Minibinder variants against a Chloroflexota aspartic protease

A tryptophan on a strand of the target, a clan AA aspartic protease from a Chloroflexota bacterium, marked the site, which also held a leucine, further tryptophans and a pair of glutamates. The binder was an 89-residue minibinder. Every structure and every verdict on binding came from computation, not measurement.

Target sequence: MRNPDGGLEAWVTVPIIDAYGELQLFEAIVDTGFTGWLTLPESDIRRLGLVHAGHRYSITASGNAERFEFYRAWVSWHDQLYWVEVFQSIDQPLLGMELLEGSNVALDAREGGEVIIEEVGSGLAT

Starting binder: ENVKKNKIQNLTLDIELVVIALDGKETTYYQTIKKKATAGDMMSIFGAQAREVAKDLDIIRGFRMKGKVTNKDGELLLALKARGRRRLQ

Predicted starting complex, target first:
Amino acid sequence: MRNPDGGLEAWVTVPIIDAYGELQLFEAIVDTGFTGWLTLPESDIRRLGLVHAGHRYSITASGNAERFEFYRAWVSWHDQLYWVEVFQSIDQPLLGMELLEGSNVALDAREGGEVIIEEVGSGLAT
Amino acid sequence: ENVKKNKIQNLTLDIELVVIALDGKETTYYQTIKKKATAGDMMSIFGAQAREVAKDLDIIRGFRMKGKVTNKDGELLLALKARGRRRLQ
């Protein structure tokens, strides 16, 4: 099991629209091994007032079936609003490949290093 | 931001939908919706349409959607996106 002090994590800001139409800033870990959009803990989902969208069951490492709730949210990303699925998690928030699609991710892999996510597909890099 | 989204006004929602067939062939559809509504109402319409397309994910490979909400003066108020992919199980 990985020591918390031994790992680097790439944190980025994810702006999410709450139930009042206000943009709220959250931080999430960039996780290229997560193929979904976004995960958030229950407390953040409740505070945002996100719309419940369903559930899934998954087998955890302990061998137990666990119920994972899904919600939907508007996320401000690359100056656009994305209608995304949000998984409820018990762990740190994750930003997955579905939201990263079409982005260039540049990071300084060191303590205090920057993480820069920019939209690709302008054609200017040719 | 909240004020623009809550104002009832004459809005245009332009939708571009790309559907990706199981063989990978893409088909593009366009739709324009004009309505006296809030920007939030137009977001809800877009989201509902994305949900309707997502019901076909068992017979298509995926889809991507873009939406633009403009006011009567042509000012862009919102740029909207949705995507879905066929789930293989």

In the starting model, binder M43 and F46 on helix 1 and L80 on strand 4 lay against that tryptophan, target W74. Strand 4 made backbone hydrogen bonds with target L81 and W83, and its R83 and R85 formed salt bridges with target E98 and E101. Each mutant was made from the best binder so far, the incumbent.

Applied to the starting design, G40M was predicted to be binding-neutral. The glycine, on helix 1, had no stable contact, while methionine reached target G21. The added contact brought no clear benefit, and the swap was not kept.

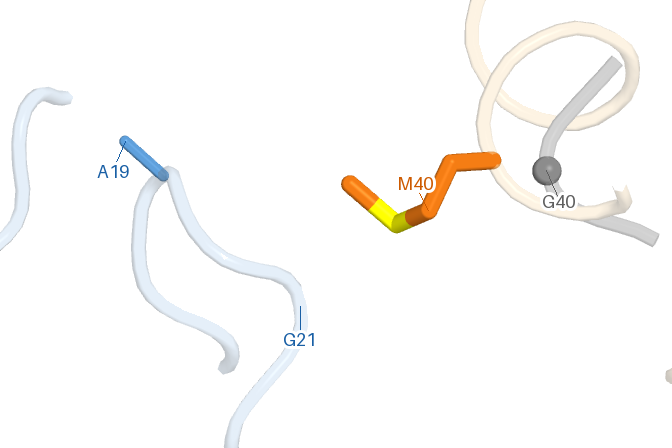
G40M near target A19 and G21, with the old side chain gray, the new one orange and target residues blue. These views use one predicted model apiece and draw its polar contacts as dashes; some don't hold up in repeat predictions, and the text doesn't count them.

M43N seemed to diminish predicted affinity. The helix 1 methionine had rested on target W74 and L81, and the mutant could not be placed reliably. A short, polar asparagine was probably a poor substitute on this hydrophobic surface.

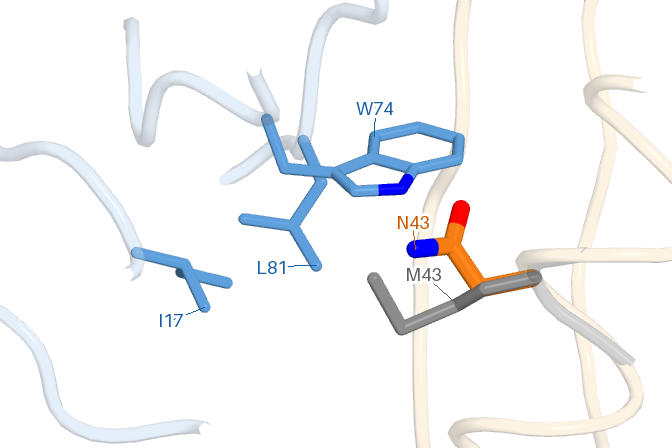
M43N laid onto the incumbent's pose, with target I17, W74 and L81.

The G47I mutant was modelled to bind less tightly than the incumbent. The glycine, one helical turn beyond M43, had only grazed target W83, and with isoleucine no dependable pose emerged. The helix may have passed too close to the target to admit a bulky side chain.

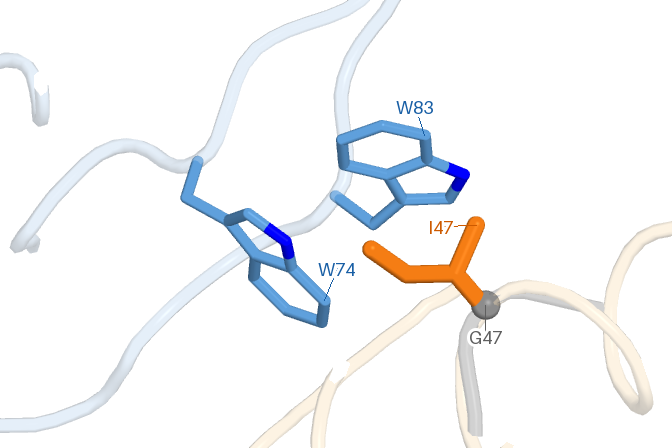
G47I overlaid on the incumbent's pose, with target W74 and W83.

Next K5L was examined, and predicted binding was enhanced by it. The loop lysine had no lasting partner, whereas leucine settled against target I17 and G21. A nonpolar side chain presumably suited this uncharged patch better. The mutant became the incumbent.

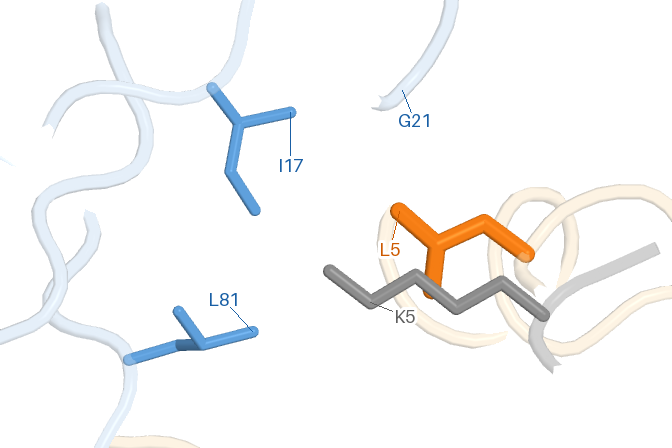
K5L with target I17, G21 and L81.

Against the target, E1L+F46V made for a far better predicted binder. At the binder's N terminus, a glancing contact with target L23 gave way to an equally light one with L81. On helix 1, valine lay against target W74 as phenylalanine had. Losing a charge near hydrophobic residues or easing the fit at W74 might have helped, but the contacts did not explain so large a gain, and neither swap was tried alone. Both were carried forward.

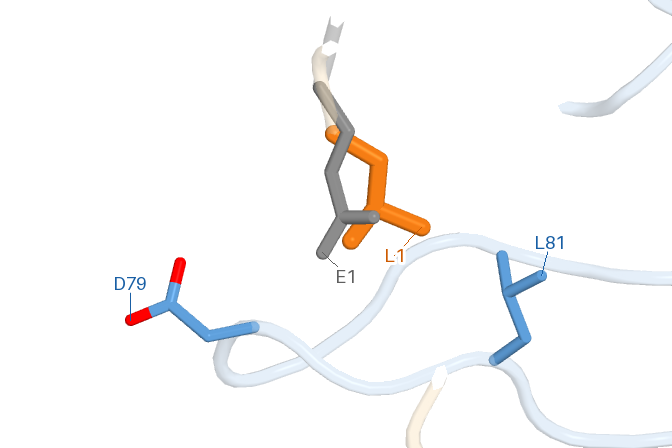
E1L with target D79 and L81.

Applied to this new incumbent, L78S strongly disfavored binding in the prediction. The strand 4 leucine had leaned on target L81, which serine scarcely reached. Lost hydrophobic packing next to the paired strands was the likely cost.

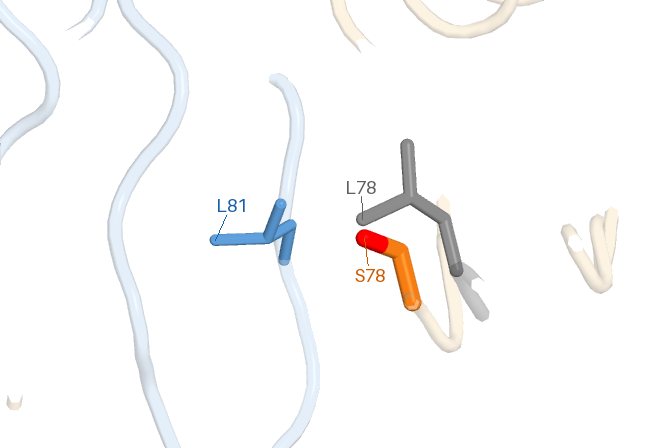
L78S with target L81.

L78F seemed to diminish computed affinity too, though less than serine had. Phenylalanine preserved the contact with target L81, which suggested that hydrophobicity counted for something but that a flat ring fitted less well than leucine. Binder L78 stayed.

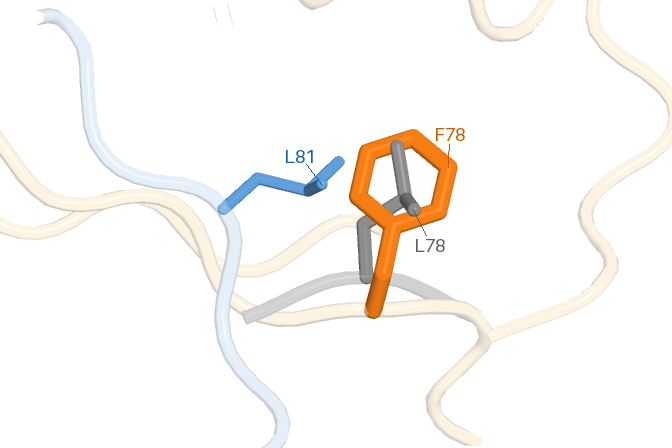
L78F with target L81.

The V46T+R85K mutant was predicted to bind far less tightly than the incumbent. V46 had met target W74, and R85 had bridged target E98 and E101, but the mutant's placement was too uncertain to read contacts from. Threonine put a hydroxyl at a hydrophobic position, while lysine kept the charge but lacked arginine's broad hydrogen-bonding group. Either swap, or both, could have been responsible.

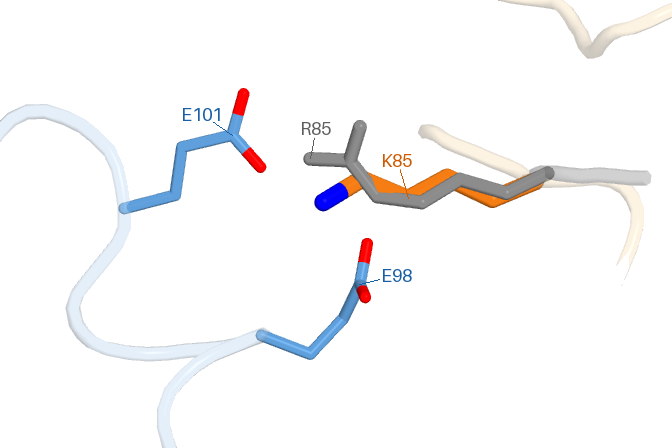
R85K laid onto the incumbent's pose, with target E98 and E101.

When G47M was examined, modelled binding was diminished. Methionine pressed on target W74 and W83, which glycine had only brushed, but binder A82 lost its own contact with W83. Together with G47I, this pointed to a tight space where added bulk disturbed the neighboring packing.

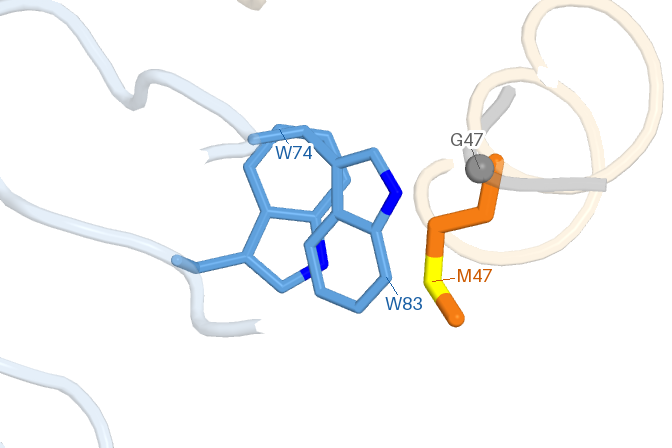
G47M with target W74 and W83.

R87Q made for an essentially unchanged binder in the prediction. The loop arginine had sat near the like charge of target R56, and glutamine found no regular partner. Any repulsion there apparently cost little, and R87 remained.

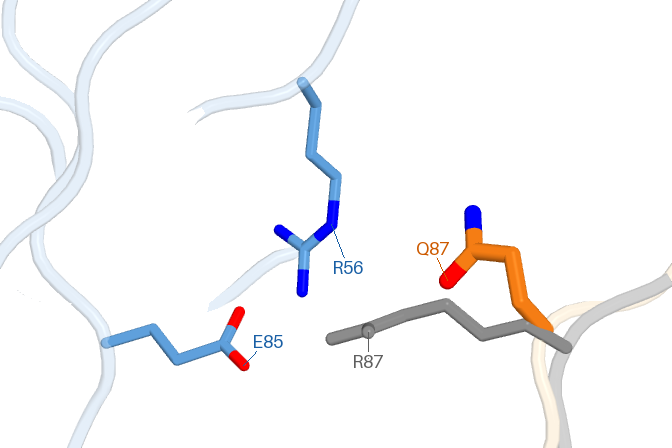
R87Q with target R56 and E85.

Applied to the incumbent, M43W was computed to disfavor binding strongly. Tryptophan kept methionine's contacts with target W74 and L81 and added I17 and G21. However, binder L5 lost its packing against target I17, as did binder R83 against target E101. The large ring seemed to compete for the patch L5 already covered, and perhaps shifted the wider interface.

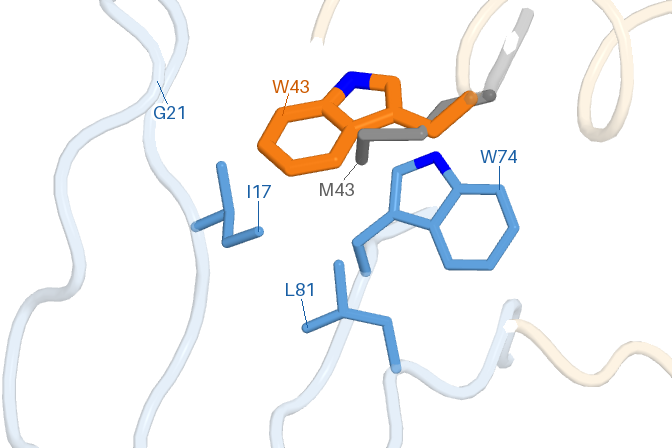
M43W with target I17, G21, W74 and L81.

R85P seemed to diminish predicted affinity greatly. The salt bridges from this position to target E98 and E101 vanished, leaving proline in faint contact with E98, and binder R83 no longer packed against E101. Proline both removes the charge and restricts the backbone, so distortion of strand 4 may have added to the loss.

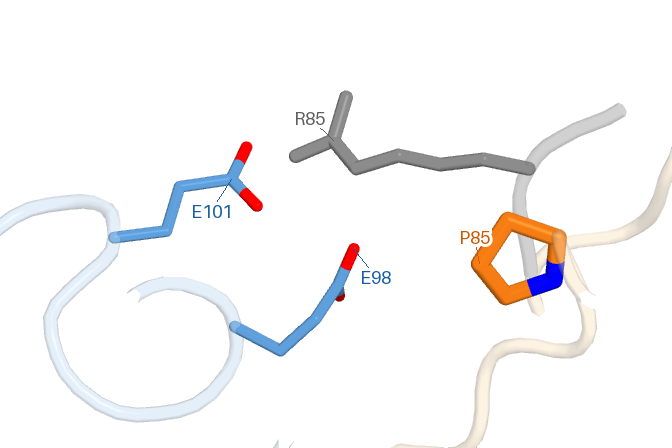
R85P with target E98 and E101.

The A82Y+R83M mutant was expected to bind far less tightly than the incumbent. On strand 4, A82 had nestled against target W83. R83 had lain against target W37 and E101, hydrogen-bonded to the backbone of E98 and formed salt bridges with both glutamates. The mutant yielded no trustworthy pose. Tyrosine may have been too large, and methionine could not supply arginine's polar interactions, but the two effects could not be separated.

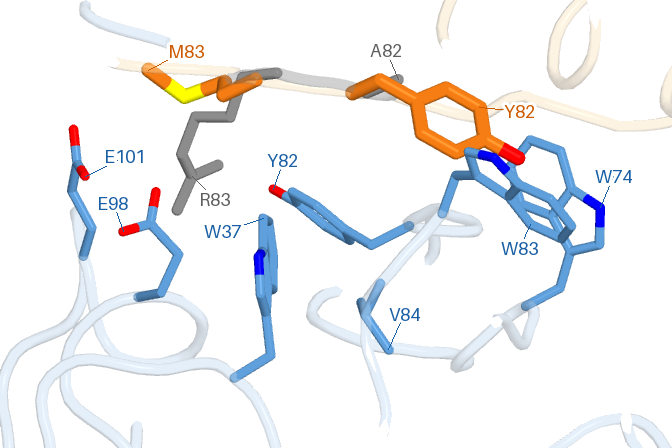
A82Y+R83M overlaid on the incumbent's pose, with target W37, W74, Y82, W83, V84, E98 and E101.

Then L1F was examined, and predicted binding was largely unaffected. Leucine had only skimmed target L81, while phenylalanine spread across I17, L23 and L81. The contacts did not explain the lack of gain, though packing by a chain end may be worth little. L1 was retained.

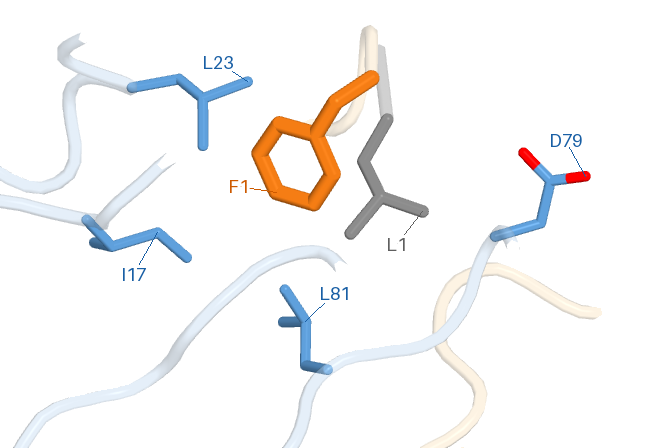
L1F with target I17, L23, D79 and L81.

Against the target, M43R+L78F made for a far worse modelled binder. Arginine kept the contacts with target W74 and L81 and added I17, while position 78 still met L81. Since L78F alone had cost less, M43R probably deepened the loss, plausibly by placing a charge among hydrophobic side chains.

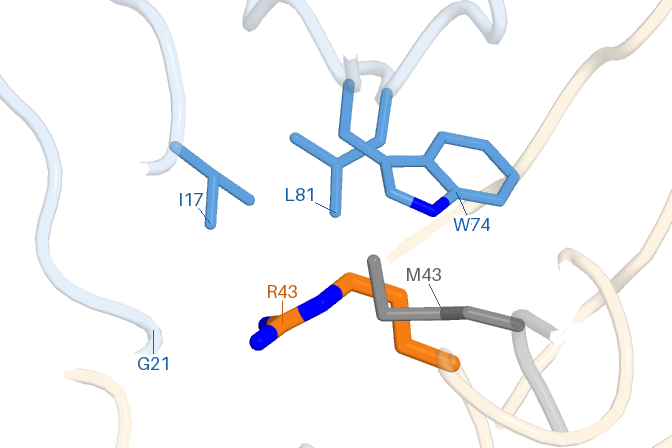
M43R with target I17, G21, W74 and L81.

Applied to the incumbent, R51D was predicted to favor binding. The helix 1 arginine had made no consistent contact. Aspartate formed a salt bridge with target R72 and both hydrogen-bonded to and packed against target W83, while the backbone of binder G47 gained a hydrogen bond to W83. Reversing the charge appeared to match this part of the helix to the arginine opposite. The swap was kept.

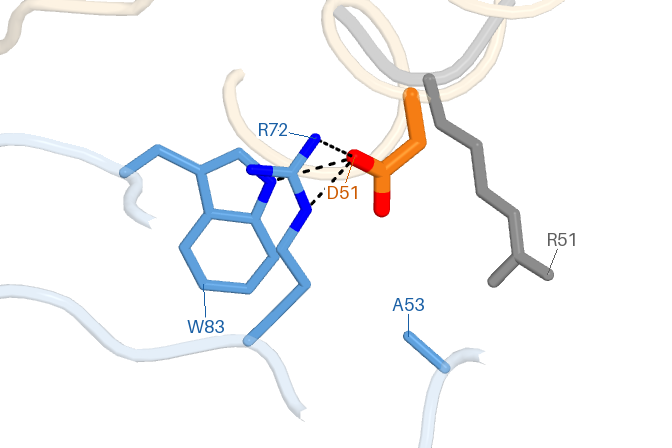
R51D with target A53, R72 and W83.

The best design overall was therefore E1L+K5L+F46V+R51D. It was predicted to bind far better than the start, and its interface was modelled with confidence.

Final binder: LNVKLNKIQNLTLDIELVVIALDGKETTYYQTIKKKATAGDMMSIVGAQADEVAKDLDIIRGFRMKGKVTNKDGELLLALKARGRRRLQ

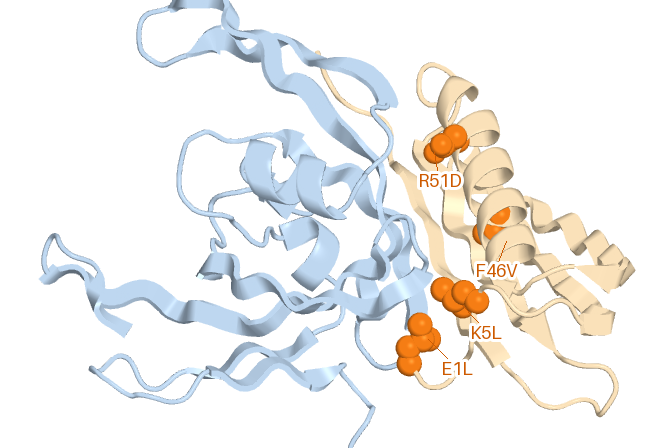
The whole final complex, with the target pale blue, the binder pale orange and side chains that differ from the start as orange spheres.

The predictions favored a binder that paired strand 4 with the target's strand, through the backbones of A79 and K81, and covered target W74 and L81 with medium-sized nonpolar side chains: M43, V46, L78 and L80. Leucine at binder position 5 extended that cover to target I17 and G21, while L1 and V46 were supported only as a pair. Near target W83, the favored design kept glycine at 47 and alanine at 82. Complementary charges completed the interface, with binder D51 facing target R72, and binder R83 and R85 facing target E98 and E101.

The predictions argued against polar or aromatic replacements at binder positions 43 and 78, bulk at 47 and proline at 85, as well as the paired swaps V46T+R85K and A82Y+R83M. Extra contacts at positions 1 and 40 earned no clear gain, and those that came at the expense of existing packing went with weaker predicted binding.